# An antibody Fv against a DUF6916 protein, change by change

Our target is a DUF6916 domain-containing protein from Alcanivoracaceae, or possibly one domain of it. The site is a patch of strands and the loops beside them.

Target sequence: MSDLLTLAQAHAACGSTFVTRVRSTAGEVCVPLLLEQVTESPARSGYVQFALLFTAPAAQPLVQATFLLTHDTLGETPVFLVPVGQRGDLIEYEAVFSYPEPTEPAGT

Starting Fv: VH: EVQLVESGGGLVKPGGSLKLSCAASGFTFSNYLMSWVRQSPEKRLEWVAEVDQFGNNKYYPDTLTGRFTISRDNAKNTLYLEMTSLRSEDTAMYYCASLGDLIGYWGQGTLVTVSA VL: DIVMTQSPSSLAVSVGEKVTMSCRSSQSLSFDNGKINLLAWFQQKPGQSPKMLIYWSSDRVSGVPDRFTGSGSGTDFTLTISSVQAEDLAVYYCKQGRRGYTFGGGTKLEIK

Backbone model:
């Protein structure tokens, strides 16, 4: 298990929904985020780079910040979300990842 | 109290231009995506433009692309619609609105009449 | 483009009667596996601008009387007024927000 979302996990989760919780005047609200797209950058200098595009309801807009996203099979992962556009009642959010390539195989 | 007050409507000849304004108060204007919606004399509602909270991303229906330009000035709490190459079918009441909000703020409208 | 079709175009009822009106979209308005439907209902009284009544197909805006009920999912949606009041005289519009915005043609409610 990893706290950081891996590229493989992102591809597997594409088309599925993550959830974050935010406070509102009516208490805590769950905001669904649909993972629409995963875009890879070419590997460089031993780094993995990719971007995620999420959509979520505009009625509960998320400010630019790090949110703890929950997923049914992936558990919880912190994700820095940047609002980058809108499609009608949905706001588009981008999350960019850049981290060193793993030097060891996934757990045996 | 939320208020959206449109202005700048009037009578204009076909092919003319007009710039509408919407003064916003009673809420944090820069937190909201803002839209223009028009209502024809036949009472049909049509979305005509939207701009994000920063003024960067702008969206239009395909039928209006190239003729209408939405913009905003967050320092003045003001939304704008610049209309060019106006046609008689653009005759409508033009509303300033926040369509993606849970409350759906609407102004009272400004009338644009395009007539020879 | 998502086409929104409302029916009937008009109807007339007496105070206290139940009213049901329909809104259909040409494509699904579902988000989050159907948990949210990006459909809103607006009321426009004579001489006024539109006012939102219902968002996400079934959630009432604060201050909207509970006689107004939104229901449906996917492509088929209904607004119900359980006991019509005189002040409900208006045109009712649905709006999709799944891809841009499209409004239906409206349903005019008259009071006999």
């Amino acid at each position: 298990m990893s706290d950081l979302l891996t590229l493989a996990q992102a591809h597997a989760a594409c088309g599925s929904t993550f959830v974050t919780r935010v406070r509102s005047t009516a208490g805590e609200v769950c905001v669904p985020l649909l993972l629409e797209q995963v875009t890879e950058s070419p590997a460089r200098s031993g780094y993995v780079q990719f971007a995620l595009l999420f959509t979520a309801p505009a009625a509960q807009p998320l400010v630019q910040a790090t949110f703890l996203l929950t997923h049914d099979t992936l558990g919880e992962t912190p994700v820095f979300l940047v609002p980058v556009g809108q499609r009608g009642d949905l706001i588009e959010y981008e999350a960019v990842f850049s981290y060193p390539e793993p030097t060891e195989p996934a757990g045996t | 109290e939320v208020q959206l007050v449109e202005s700048g409507g009037g009578l204009v000849k076909p092919g003319g231009s007009l710039k509408l304004s919407c003064a916003a108060s009673g809420f944090t204007f820069s937190n909201y995506l803002m839209s223009w919606v028009r209502q024809s004399p036949e009472k049909r509602l049509e979305w005509v433009a939207e701009v994000d909270q920063f003024g960067n991303n702008k969206y239009y229906p395909d039928t209006l692309t190239g003729r209408f330009t939405i913009s905003r000035d967050n320092a003045k709490n003001t939304l704008y619609l610049e209309m060019t190459s106006l046609r008689s079918e653009d005759t409508a009441m033009y509303y300033c609105a926040s369509l993606g909000d849970l409350i759906g703020y609407w102004g009272q409208g400004t009338l644009v009449t395009v007539s020879a | 483009d998502i086409v929104m079709t409302q029916s009937p175009s008009s109807l007339a009822v007496s105070v206290g009667e139940k009213v049901t009106m329909s809104c259909r979209s040409s494509q699904s308005l579902s988000f989050d596996n159907g948990k949210i439907n990006l459909l809103a209902w607006f009321q426009q009284k004579p001489g006024q601008s539109p006012k939102m009544l219902i968002y996400w197909s079934s959630d009432r805006v604060s201050g909207v009387p509970d006689r107004f009920t939104g229901s449906g999912s996917g492509t088929d949606f209904t607004l119900t007024i359980s006991s019509v009041q005189a002040e409900d005289l208006a045109v009712y519009y649905c709006k999709q927000g799944r891809r841009g915005y499209t409004f239906g043609g409206g349903t005019k409610l008259e009071i006999k």

Every structure and verdict here is a computed prediction, not a laboratory measurement. Numbering runs sequentially along each chain, and antibody residues are marked VH or VL. We compare each variant with the reference, the best design so far, and carry forward only improvements.

## 1. VH F54Y/G100S/D101S

Initially, VH F54 grazes target P83, VH G100 makes a backbone hydrogen bond with target A59, and VH D101 has no steady partner. Of the two designs, the better predicted binder is the variant, our new reference.

VH S100 lightly touches target A58, A59, Q86, G88 and D89, while the other new residues make no lasting contact. Serine may fit between these loops, but we cannot apportion credit.

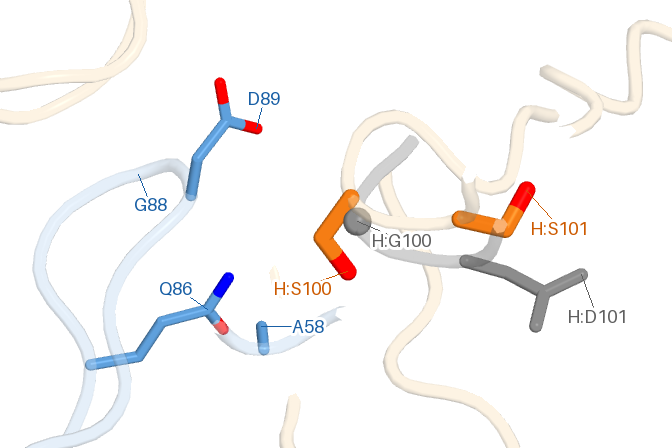
VH G100S/D101S near target A58, Q86, G88 and D89, with old side chains gray, new ones orange and target residues blue. Only one of the repeated predictions is pictured each time, with dashes for its possible hydrogen bonds; the text follows the consensus of the predictions, so the two can differ.

## 2. VH L33T/L102I and VL L38A

VH L33 rests on target Q86, VH L102 on target A59, and VL L38 on target D89 and L90. With these changes, the binder is predicted to grip far worse. No reliable pose emerges; lost nonpolar packing is plausible, but no single leucine can be blamed.

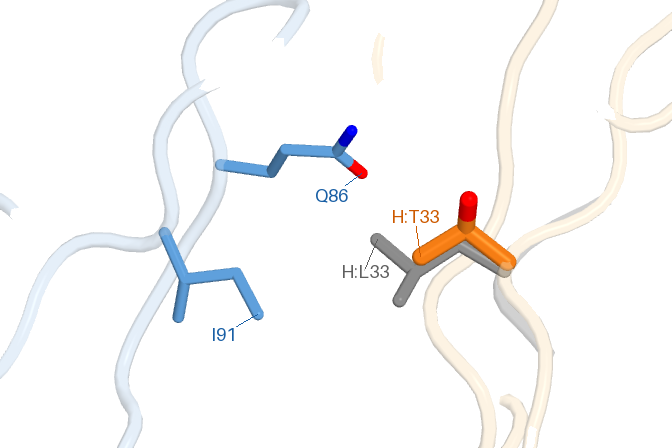
VH L33T overlaid on the earlier pose, near target Q86 and I91.

## 3. VH L102V

Now we shorten only VH L102, which lies against target A59. We expect from the prediction that this leaves binding less tight. Valine just brushes that alanine, and its branching next to the backbone may suit this CDR-H3 position poorly.

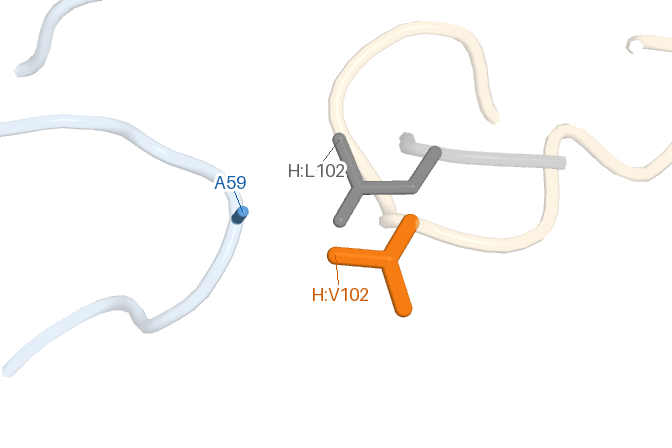
VH L102V beside target A59.

## 4. VH L33R

VH L33, in CDR-H1, leans on target Q86. Looking at arginine here, the computed verdict is strongly unfavorable. The complex has no dependable pose, perhaps because a long, charged side chain cannot fit where leucine sits.

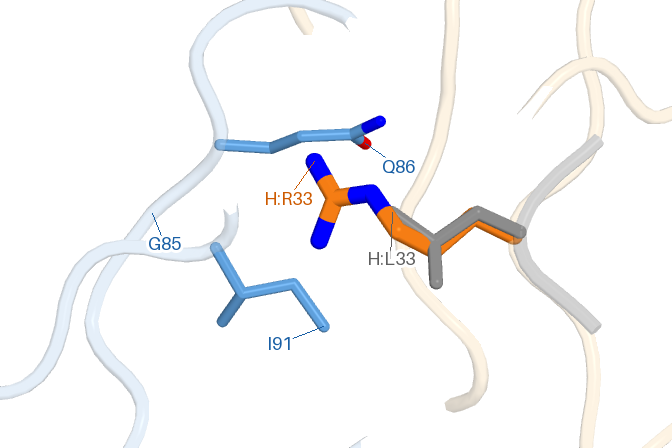
VH L33R overlaid on the earlier pose, near target G85, Q86 and I91.

## 5. VL G97K

VL G97, in CDR-L3, hydrogen-bonds backbone to backbone with target D89. The binder bearing lysine is predicted to engage far less tightly than the reference. Its placement becomes uncertain; such a close backbone approach probably leaves little room for a large side chain.

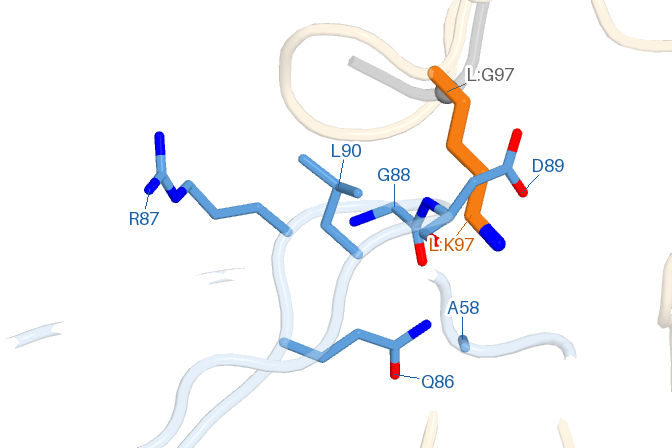
VL G97K overlaid on the earlier pose, near target A58 and Q86 through L90.

## 6. VL D32Y/G100S/Y101Q

VL D32 hydrogen-bonds to target T17, and VL G100 skims target R87 and G88. VL Y101 lies against target G88 and bonds to its backbone. With these changes, the modelled grip is far worse. No convincing pose remains, and losing the tyrosine's contacts is only one possible cause.

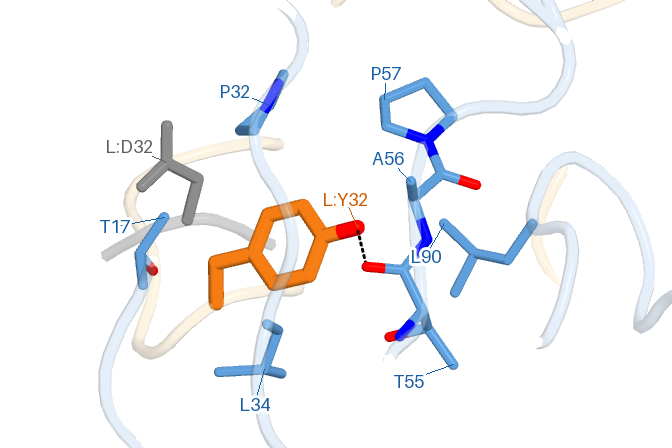
VL D32Y near target T17, P32, L34, P57 and L90.

## 7. VH G55R

VH G55, in CDR-H2, has no steady target contact. Arginine is expected to leave the Fv binding much more tightly, and this variant becomes the reference.

VH R55 settles against target V84, and the interface shifts. VH L33 meets target G88, VH E50 bonds to that glycine's backbone, and VH D52 meets target G85. Meanwhile VH Y59 loses target G85, VL D32 its bond to target T17, and VL W56 its packing against target P57. Replacing glycine may both supply surface for the valine and steady the loop.

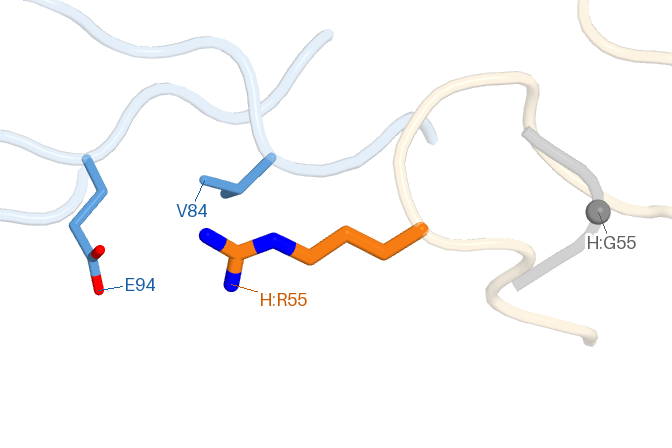
VH G55R near target V84 and E94, with the old binder overlaid on the new pose.

## 8. VH Y32H

VH Y32, in CDR-H1, also lacks a steady target partner. For histidine, the computed verdict is strongly unfavorable, and no trustworthy pose appears. Contacts do not explain this; the tyrosine might support the antibody's own loops.

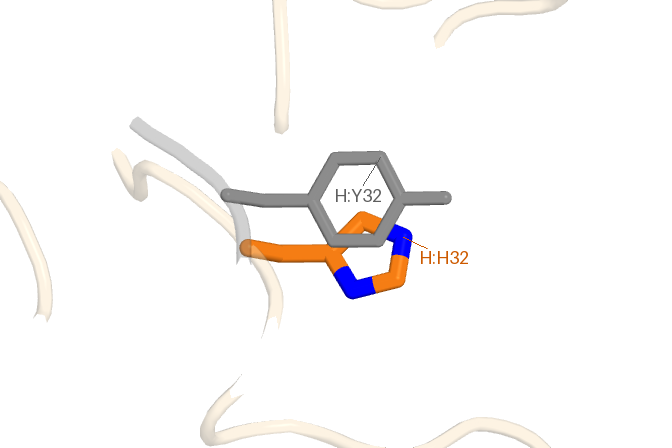
VH Y32H overlaid on the earlier pose, with no target residue near enough to draw.

## 9. VH L102N

We return to VH L102, against target A59. The binder bearing asparagine is predicted to engage more tightly than the reference, and replaces it.

Asparagine only grazes the alanine, but VH S101 now packs there and makes a backbone hydrogen bond to target D89, while VL W56 reaches target Q60. Unlike valine, asparagine branches where leucine does, and its smaller, polar end may let the neighbors settle closer.

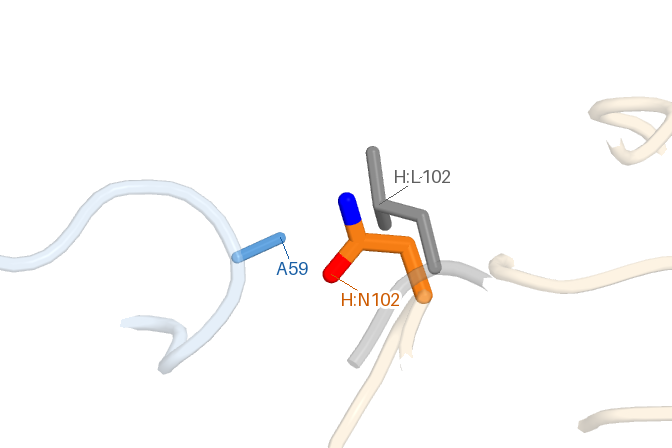
VH L102N beside target A59.

## 10. VH R55I and VL L38M/G100K

VH R55 contacts target V84, VL L38 covers target D89 and L90, and VL G100 skims target R87 and G88. Between reference and variant, neither is the clearly better predicted binder, so the reference stays.

VL M38 adds target P57, but VH I55 hardly reaches target V84, and VH N57 loses its bond to that backbone. VL K100 brushes target R87, and VL R99 brings a like charge near it. Gains and losses may cancel.

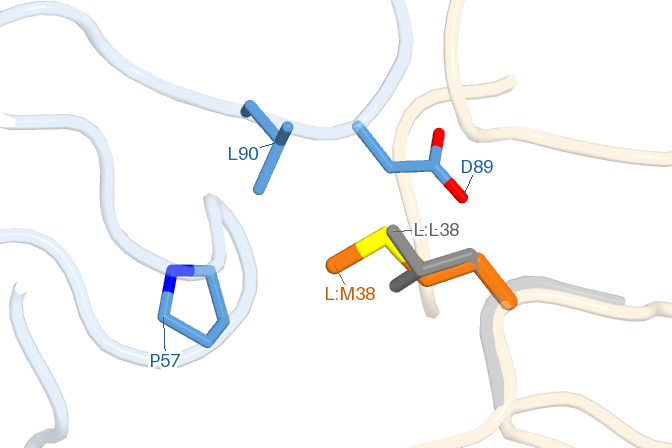
VL L38M near target P57, D89 and L90.

## 11. VH Y54A

By now, VH Y54 spreads across target P83, V84, G85, Q86 and I91. With alanine, the predicted grip is far worse.

Alanine keeps no steady contact. VH D52 loses its packing against target G85 and its bond to the target Q86 backbone, and VL L38 leaves target D89, although VH S101 gains a bond there. The ring seems both to cover the strand and to position its neighbors.

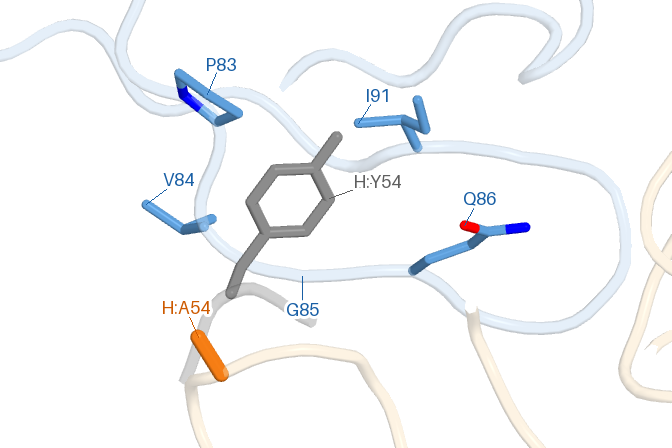
VH Y54A near target P83 through Q86 and I91.

## 12. VH Y59L

VH Y59, in CDR-H2, lies against target R87. Leucine is expected to leave binding about as tight, and we keep the reference. It packs against the same arginine, suggesting that nonpolar bulk suffices here.

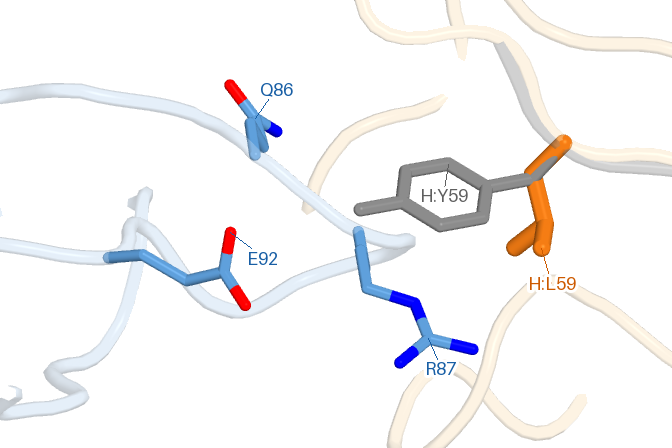
VH Y59L near target Q86, R87 and E92.

## 13. VH D52Y

VH D52 touches target G85 and Q86 and hydrogen-bonds to the latter's backbone. Looking at tyrosine, the computed verdict is unfavorable. The new ring covers target V84, G85 and Q86 without that bond, and VH Y54 loses those same partners. The two rings apparently compete for one surface.

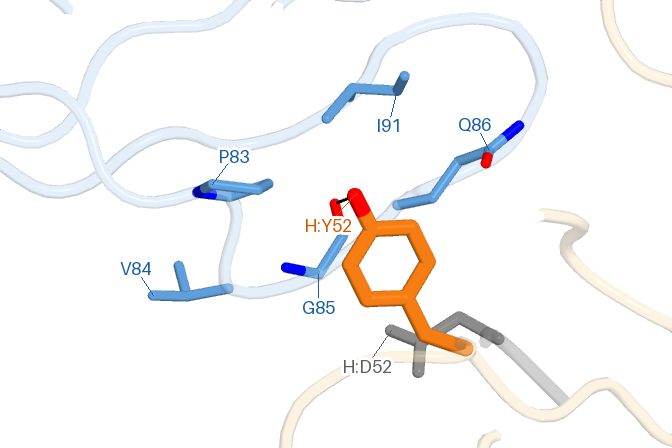
VH D52Y near target P83 through Q86 and I91.

## 14. VH Q53T/R55W/S100R

VH Q53 and VH S100 both hydrogen-bond to target Q86, while VH R55 rests on target V84. The binder bearing these changes is modelled as engaging far less tightly than the reference. It finds no reliable pose. Lost bonds or added bulk could be responsible, and we cannot separate them.

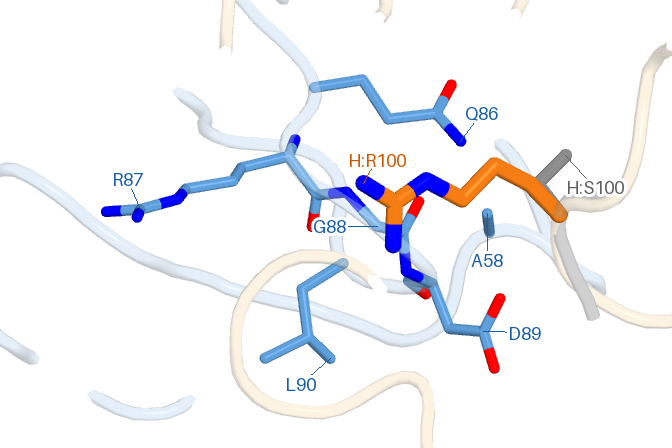
VH S100R overlaid on the earlier pose, near target A58 and Q86 through L90.

## 15. VH Y54D

Next, aspartate replaces the ring covering target P83 through Q86 and I91. Of the two designs, the reference is the better predicted binder.

VH D54 finds no steady partner, VH D52 loses the same contacts as with alanine, and VL Y101 loses its bond to target D89, though VH E50 gains target R87. A small, charged group probably cannot replace a broad ring. Why it costs less than alanine is unclear.

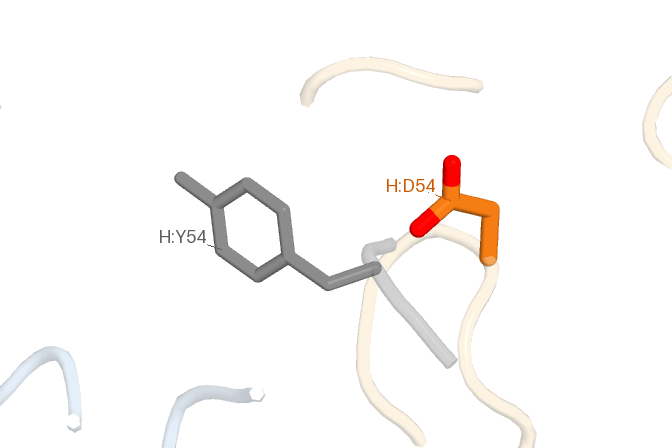
VH Y54D, with the old binder overlaid on the new pose and no target residue near enough to draw.

## 16. VH Y54F/R55L/S101D

VH Y54 covers that same patch, VH R55 meets target V84, and VH S101 touches target A59 and bonds through its backbone to target D89. With these changes, the predicted grip is about the same, so the reference stands.

Phenylalanine and leucine preserve the packing, suggesting that VH position 55 needs no charge. VH D101 adds bonds to the backbone of target A58 and A59, perhaps offset by repulsion from target D89.

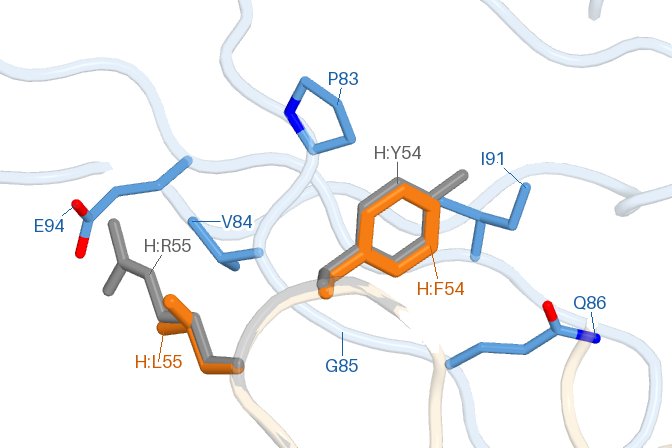
VH Y54F/R55L near target P83 through Q86, I91 and E94.

## 17. VH Y54F

Here we remove only the hydroxyl from the ring over target P83 through Q86 and I91. Binding is expected to stay about as tight, and the reference is unchanged. Phenylalanine keeps all those contacts, so the ring itself appears to do the work.

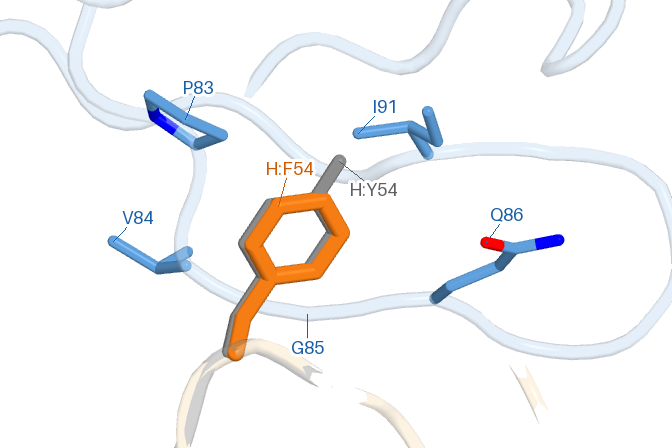
VH Y54F near target P83 through Q86 and I91.

## What the target wants

The best design overall is variant 9, carrying VH F54Y/G55R/G100S/D101S/L102N with VL unchanged. It is predicted to bind far better than the start, through a confidently modelled interface.

Final Fv: VH: EVQLVESGGGLVKPGGSLKLSCAASGFTFSNYLMSWVRQSPEKRLEWVAEVDQYRNNKYYPDTLTGRFTISRDNAKNTLYLEMTSLRSEDTAMYYCASLSSNIGYWGQGTLVTVSA VL: DIVMTQSPSSLAVSVGEKVTMSCRSSQSLSFDNGKINLLAWFQQKPGQSPKMLIYWSSDRVSGVPDRFTGSGSGTDFTLTISSVQAEDLAVYYCKQGRRGYTFGGGTKLEIK

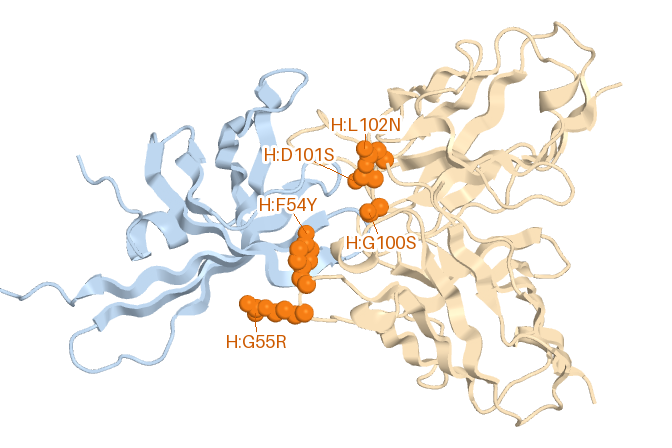
The final complex, with the target pale blue, the binder pale orange and side chains that differ from the start as orange spheres.

Along the target strand from P83 to R87, the predictions favor an aromatic ring at VH 54, a side chain such as arginine or leucine at VH 55, and tyrosine or leucine at VH 59. Around target Q86, they favor VH L33 for packing, with VH D52, Q53 and S100 as hydrogen-bond partners.

At the target's G88 and D89 turn, the favored design keeps VL G97 close, hydrogen bonds from VH E50 and VL Y101, and a salt bridge from VL K95. Nearby, VL F31 and L38 cover target L90, and VL W56 meets target P57, A59 and Q60, although VL F31, W56 and K95 are never varied. Beside target A59, asparagine is preferred at VH 102.

The predictions argue against arginine at VH 33, lysine at VL 97, valine at VH 102, a competing ring at VH 52 and small residues at VH 54. They also favor keeping VH Y32, even though it has no steady contact with the target.